Scientist: The target is small ribosomal subunit protein bS6 from Trichormus variabilis: MSTVYETLYILRPDLTDEQVELAIAKYQNLLQEQGATDIEVQNRGKRRLAYEIKKQRDGFYVQFNYNAPGKAIAILERAMRLSEEVIRYLTVKQEVTKEKEDKVAVTA

The starting binder is a nanobody: QLQLVESGGGLVQAGGSLRLSCTASGSTYMAGWFRQGPGKEREFVAYIGWSNGNTYYADSVKGRFTISRDNAKNTLYLQMNSLKSEDTAVYYCAALEGLFDLDPVWGKGTRVTVSS

The two are predicted to dock like this:
């Protein structure tokens, strides 16, 4: 059984644009290896504080929205925790909210 | 000492097709293509997970470009169809040797010119 998740993570601000894209690619690939589907990537770019998010850290902000089995989150977060480039991450489970969107899209 | 060698660049008319190759001296974790157009920053094109074959494309090339690999030959391919003048660039192969690497190995590049 798969659940809808959102992972927001921050990459070190001293990365090149190429390194940011490769980081996004490798974490997206890791999720796909673990059974994630419907991965939506938002590269928010190099940011300080976004007023609606209230973040104080400099860095490249990246958001993934995806459907995955629960084990995929543990594997992703362990890889991010062990990395040199991810300075912060947060995953939020959205099982109830995302399912309503999927049901509406399928009613055709 | 992973090394990458690109080939297949050249001059092609708009609407045409071209296939780029990148041969690696060993296995990688994932590999892909970047490109740098005249007066522009280098930008992402596509990547593929080496063992699983999963692909990801920049929006500007989706539906027109296909990335693939041949593990037996340690070779990465980029099939470019429906080429446009904005696809004119030097195309670089790049590879990550492992999950925890973020400093890619780069090829020297191969030039693609799309003419009207």
């Amino acid at each position: 059984m798969s659940t809808v998740y959102e992972t927001l993570y921050i990459l070190r601000p001293d990365l090149t644009d190429e390194q940011v894209e490769l980081a996004i690619a490798k974490y997206q690939n890791l999720l796909q290896e673990q059974g994630a589907t419907d991965i939506e990537v938002q590269n928010r770019g190099k940011r300080r504080l976004a007023y609606e998010i209230k973040k104080q850290r400099d860095g490249f902000y990246v958001q993934f929205n995806y459907n995955a089995p629960g084990k995929a989150i543990a594997i992703l977060e362990r890889a991010m925790r062990l990395s040199e480039e991810v300075i912060r991450y947060l995953t939020v489970k959205q099982e109830v909210t995302k399912e309503k969107e999927d049901k509406v899209a399928v009613t055709a | 000492q992973l090394q990458l060698v690109e080939s297949g660049g050249g001059l092609v008319q708009a609407g045409g097709s071209l296939r780029l190759s990148c041969t690696a001296s060993g296995s990688t974790y994932m590999a892909g293509w970047f490109r740098q157009g005249p007066g522009k920053e280098r930008e992402f094109v596509a990547y593929i997970g080496w063992s699983n074959g999963n692909t990801y494309y920049a929006d500007s090339v989706k539906g027109r470009f296909t990335i693939s690999r041949d593990n037996a030959k340690n070779t990465l391919y980029l099939q470019m169809n429906s080429l446009k003048s904005e696809d004119t660039a030097v195309y670089y192969c790049a590879a990550l040797e492992g999950l925890f690497d973020l400093d890619p190995v780069w090829g020297k590049g191969t030039r693609v010119t799309v003419s009207s």

Where does it sit?

Colleague: On a mostly helical surface, spanning target Glu18 to Glu33 and including Ala79 and Leu82. Numbering runs sequentially along each chain, without an antibody scheme. All structures and binding outcomes here are computed, not measured.

Scientist: I'm curious whether M30L leaves the target bound more firmly.

Colleague: Yes, more firmly, as predicted. Binder Leu30 lies against target Ala25, Lys26 and Asn29, just as methionine does, so its lower flexibility may be what helps. This design becomes the parent, on which further replacements are made.

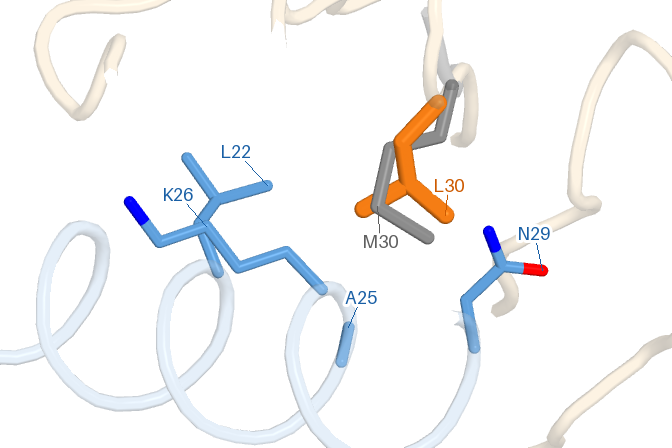
M30L near target Ala25, Lys26 and Asn29, with the old side chain gray, the new one orange and target residues blue. Here and below, any dashes link polar atoms that lie close in one sampled model; a bond that most other predictions lack is treated as absent in the text.

Scientist: What consequence does L99V have for binding?

Colleague: Essentially none is predicted. The backbone at binder position 99 still hydrogen-bonds to target Lys26, though the shorter valine no longer reaches target Leu30. The parent stays.

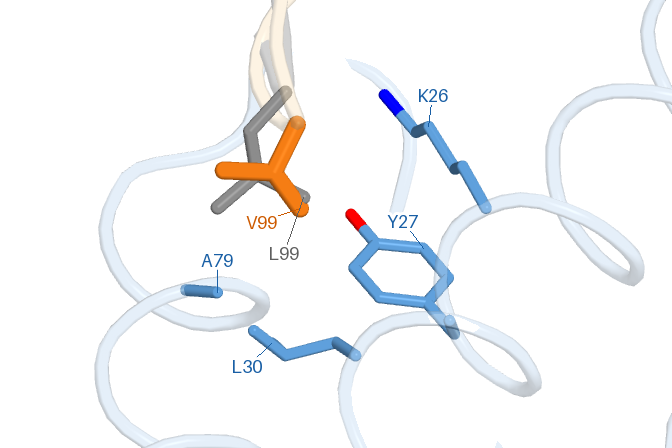
L99V beside target Lys26, Tyr27, Leu30 and Ala79.

Scientist: What is the expected outcome of G49N/Y56F?

Colleague: Probably much diminished binding. In the parent, binder Gly49 only grazes target Asn29, and binder Tyr56 grazes target Gln28. The new design cannot be placed reliably, so contacts cannot show whether the added side chain or the missing hydroxyl matters.

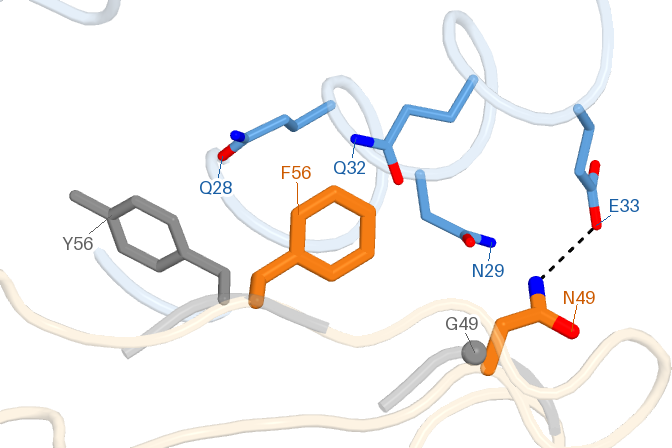
G49N/Y56F with target Gln28, Asn29, Gln32 and Glu33.

Scientist: Does binding survive F100I/D101E intact?

Colleague: No, it is predicted to weaken. Binder Phe100 covers target Ala79 and Leu82, whereas isoleucine instead makes a backbone-to-backbone hydrogen bond with target Glu84. Binder position 101 loses its backbone bond to target Lys26, and its glutamate sits near that same Glu84. Lost hydrophobic contact and charge repulsion could both contribute.

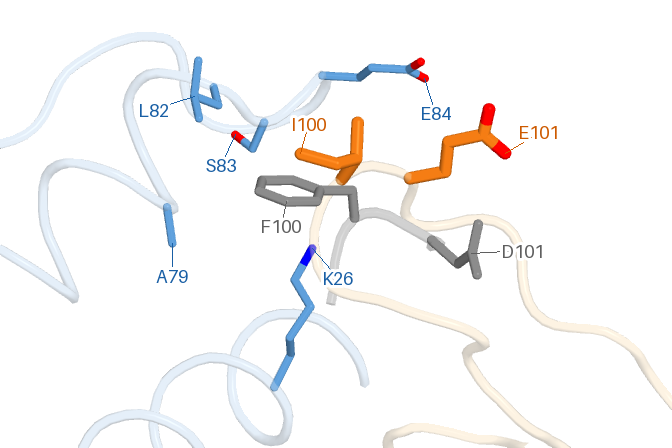
F100I/D101E with target Lys26, Ala79, Leu82 and Glu84.

Scientist: Would L96M strengthen the binder's grip?

Colleague: No, it weakens the modelled grip. Either side chain meets target Leu22 and Lys26, but with methionine, binder Leu102 loses target Leu15, Leu22 and Ala23. Binder Leu96 may help hold that loop in place.

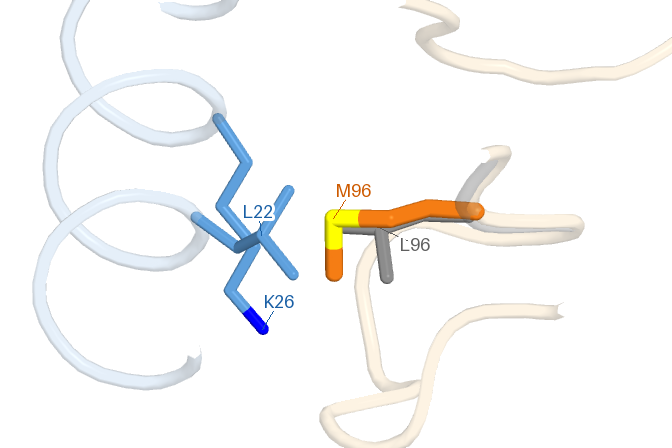
L96M beside target Leu22 and Lys26.

Scientist: Would Y47F/G49D be a gain or a loss?

Colleague: A predicted loss. Binder Phe47 keeps target Ala25 and adds Leu22, while binder Asp49 hydrogen-bonds to target Asn29 but approaches the target's negative Glu33. Binder Leu30 and Asn52 both lose their contacts with that asparagine. Repulsion and displaced neighbours may outweigh the new contacts.

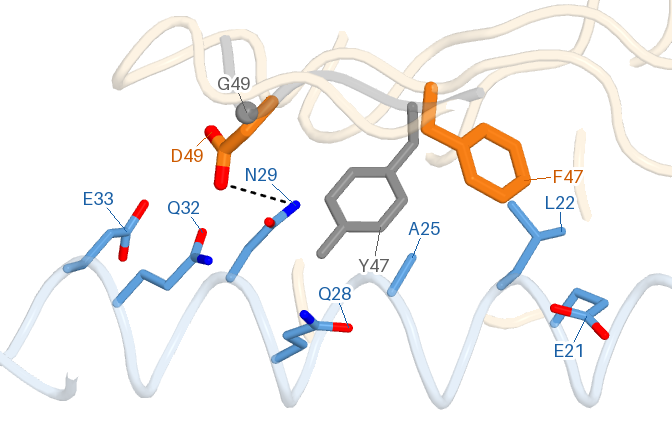
Y47F/G49D with target Leu22, Ala25, Asn29 and Glu33.

Scientist: Does S51K leave the target bound more firmly than the parent does?

Colleague: No, about as firmly, by prediction. Binder Ser51 scarcely reaches target Glu33, and lysine finds no lasting contact despite its complementary charge. The parent still carries only M30L.

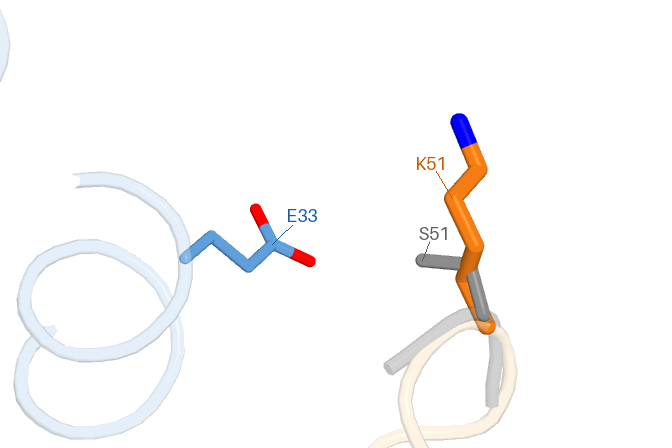
S51K near target Glu33.

Scientist: What does Y29I/L30I/N54D do to binding?

Colleague: Predicted binding becomes far weaker. In the parent, binder Tyr29 hydrogen-bonds to target Asn29, binder Leu30 rests on the same helix, and binder Asn54 meets target Gln32. No dependable arrangement emerges after the replacements, so none can be singled out.

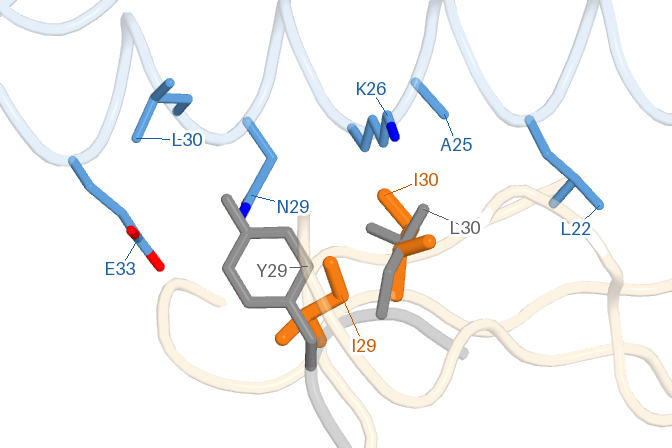
Y29I/L30I with target Ala25, Lys26, Asn29 and Leu30.

Scientist: What should we expect from S51K/L99V?

Colleague: Probably improved binding, although each replacement alone is neutral. Binder Lys51 now lies against target Glu33, and binder Val99 keeps the backbone bond to target Lys26 while giving up target Leu30. These contacts don't clearly explain why the pair helps. Both pass into the new parent.

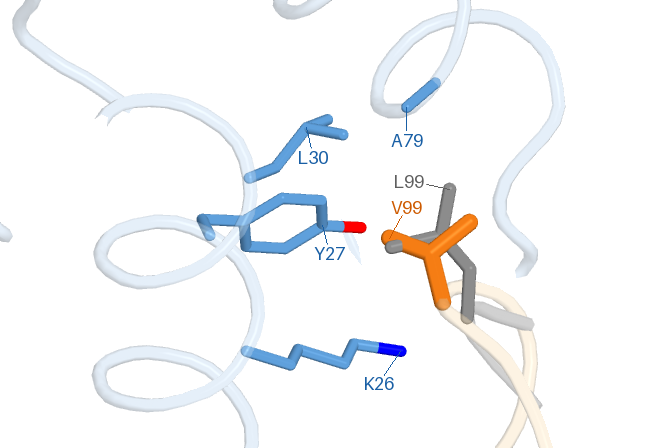
L99V with target Lys26, Tyr27, Leu30 and Ala79.

Scientist: Does binding come through T28V/T55A/G98S intact?

Colleague: Yes, and it is predicted to improve. None of these positions steadily touches the target, before or after. However, binder Val99 now nestles against target Lys26, Leu30 and Ala79, while binder Leu102 loses target Leu22. That suggests an indirect effect on loop shape, with no single replacement isolated. All three join the parent.

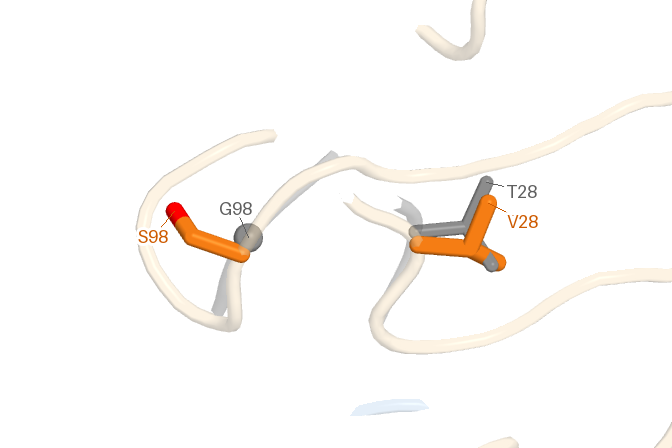
T28V/G98S, with no target residue close enough to draw.

Scientist: Would V28I tighten the grip?

Colleague: No, computed binding stays roughly where it was. Neither side chain has a stable target contact, so the extra carbon seems to have little to do. The parent keeps valine.

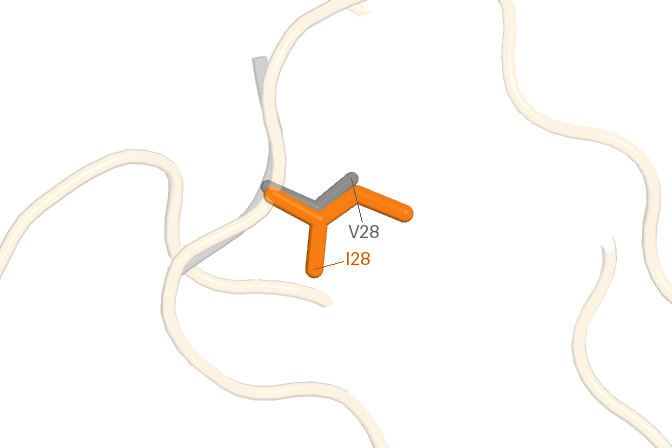
V28I, with no target residue near enough to show.

Scientist: Is Y29S/Y56S a gain or a loss?

Colleague: A large predicted loss. Binder Tyr29 hydrogen-bonds to target Asn29 and the backbone of target Lys26 and Leu30, whereas serine merely brushes that asparagine. Binder Tyr56 lies along target Gln28 and Gln32, bonding to the latter, and serine there holds neither. Both serines are probably too short to stand in for the rings.

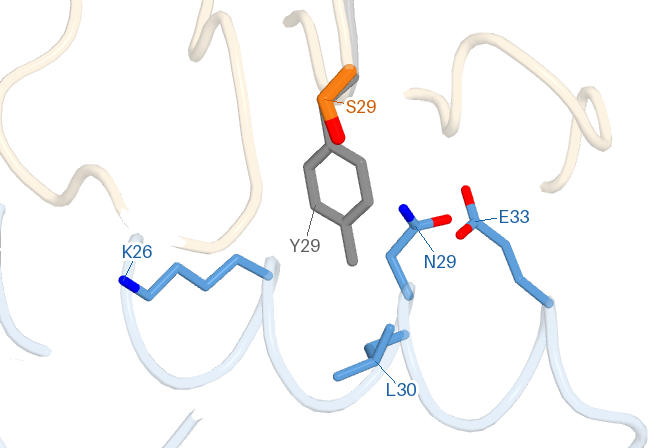
Y29S with target Lys26, Asn29, Leu30 and Glu33.

Scientist: I wonder whether D101S holds the target more firmly than the parent does.

Colleague: No, about as firmly in the prediction. Binder position 101 bonds to target Lys26 through its backbone, which serine also supplies, so the negative charge appears dispensable. The parent retains aspartate.

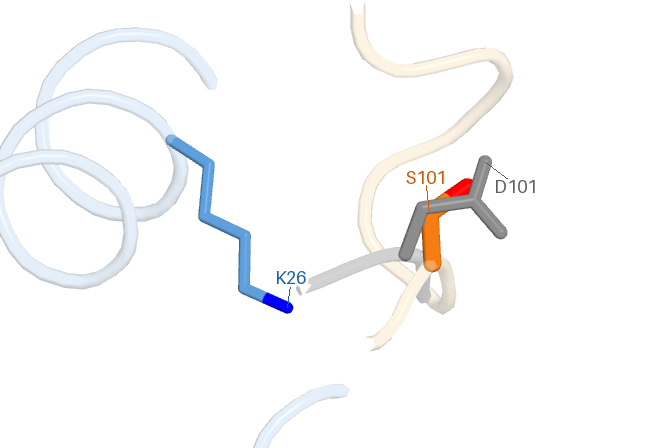
D101S beside target Lys26.

Scientist: What consequence does L30Y have?

Colleague: Modelled binding becomes weaker. Tyrosine keeps target Ala25 and Asn29 but loses Lys26. Binder Asn54 and Tyr56 also lose contacts along that helix, suggesting that the larger ring shifts the interface.

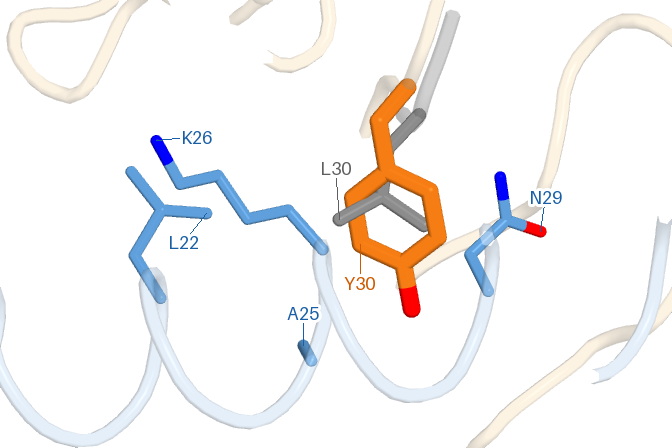
L30Y with target Leu22, Ala25, Lys26 and Asn29.

Scientist: What is the expected outcome of V99F?

Colleague: Probably greatly diminished binding. Like valine, phenylalanine touches target Lys26, Tyr27, Leu30 and Ala79. But binder Tyr29 loses both hydrogen bonds to the target backbone and its packing against target Asn29, so the added bulk may push it aside.

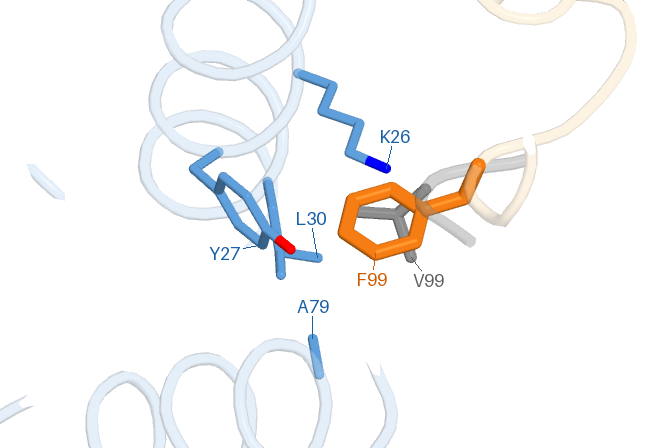
V99F with target Lys26, Tyr27, Leu30 and Ala79.

Scientist: Does binding survive Y29S alone?

Colleague: No, it is predicted to weaken sharply. Binder Ser29 makes a backbone hydrogen bond to target Asn29, but the tyrosine's packing and its bonds to target Lys26 and Leu30 are gone. Removing this tyrosine is enough for a large loss, even with binder Tyr56 present.

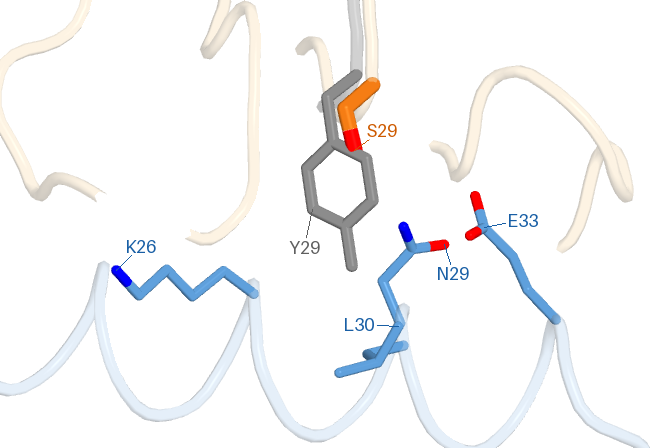
Y29S beside target Lys26, Asn29 and Leu30.

Scientist: Would L30M/K51R/A55T strengthen the grip?

Colleague: No, the predicted grip weakens. Binder Arg51 turns lysine's contact with target Glu33 into a salt bridge, binder Met30 meets the same residues as leucine, and binder position 55 still has no steady contact. Undoing the earlier M30L gain may contribute, but the three effects aren't separated.

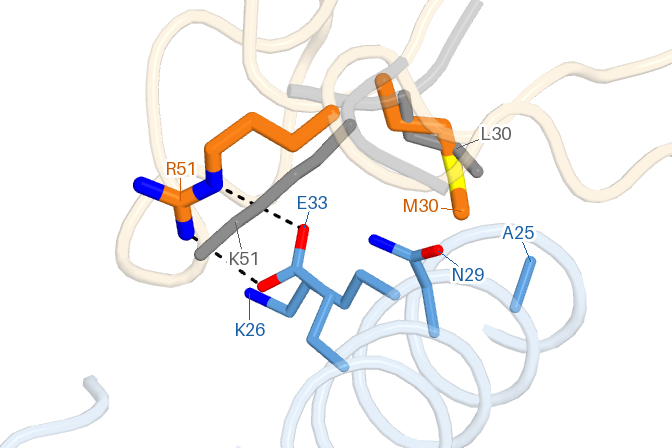
L30M/K51R with target Ala25, Lys26, Asn29 and Glu33.

Scientist: Would G49Y/N52T be a gain or a loss?

Colleague: A large computed loss. Binder Tyr49 reaches target Ala25 and Asn29 and bonds to the alanine's backbone, while binder position 52 remains marginal. Meanwhile binder Leu30, Asn54 and Leu102 lose target Asn29, Gln32 and Gln19, respectively. A ring in place of glycine may wedge the surfaces apart, though threonine could contribute.

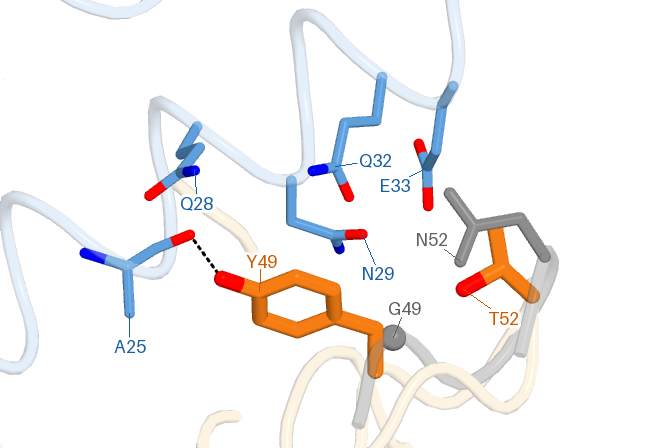
G49Y/N52T with target Ala25, Asn29, Gln32 and Glu33.

Scientist: Which design is best overall?

Colleague: The one carrying T28V/M30L/S51K/T55A/G98S/L99V. It has a confidently modelled interface and is predicted to bind far better than the start: QLQLVESGGGLVQAGGSLRLSCTASGSVYLAGWFRQGPGKEREFVAYIGWKNGNAYYADSVKGRFTISRDNAKNTLYLQMNSLKSEDTAVYYCAALESVFDLDPVWGKGTRVTVSS

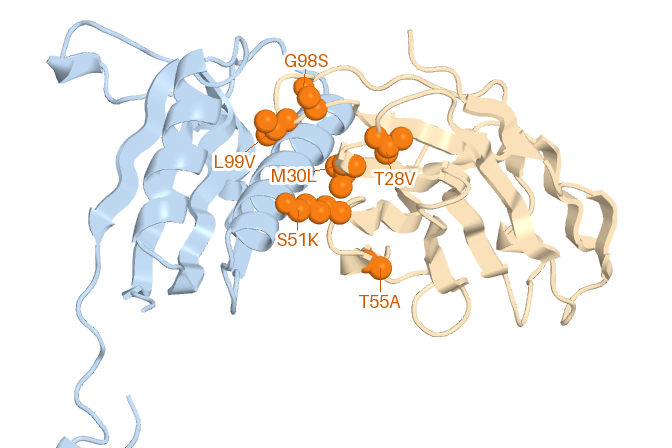
The whole final complex, with the target pale blue, the binder pale orange and side chains that differ from the start as orange spheres.

Scientist: What does this target want from a binder?

Colleague: The predictions favor a close fit around target Lys26 and Asn29. On the binder, that means Tyr29 for packing and hydrogen bonds, leucine over methionine at 30 and 96, and a modest aliphatic side chain at 99, where valine helps in combination with Lys51. Binder Val28, Ala55 and Ser98 are favored as a group, apparently indirectly.

Around that core, the best design keeps binder Phe100 on target Ala79 and Leu82, binder Leu102 on target Leu15 and Ala23, and binder Tyr56 along target Gln28 and Gln32. Binder Arg42 forms a salt bridge with target Glu18. None of these is varied alone, so their individual worth is uncertain. Binder position 101 accepts aspartate or serine, both preserving its backbone bond.

The predictions disfavor shrinking binder Tyr29 to serine or putting aromatic rings at binder positions 30 and 99. Designs that replace binder Gly49 or bring an acid near target Glu33 or Glu84 also fare worse, though always with other replacements present. Overall, they favor preserving the fit of neighbouring residues over adding contacts at its expense.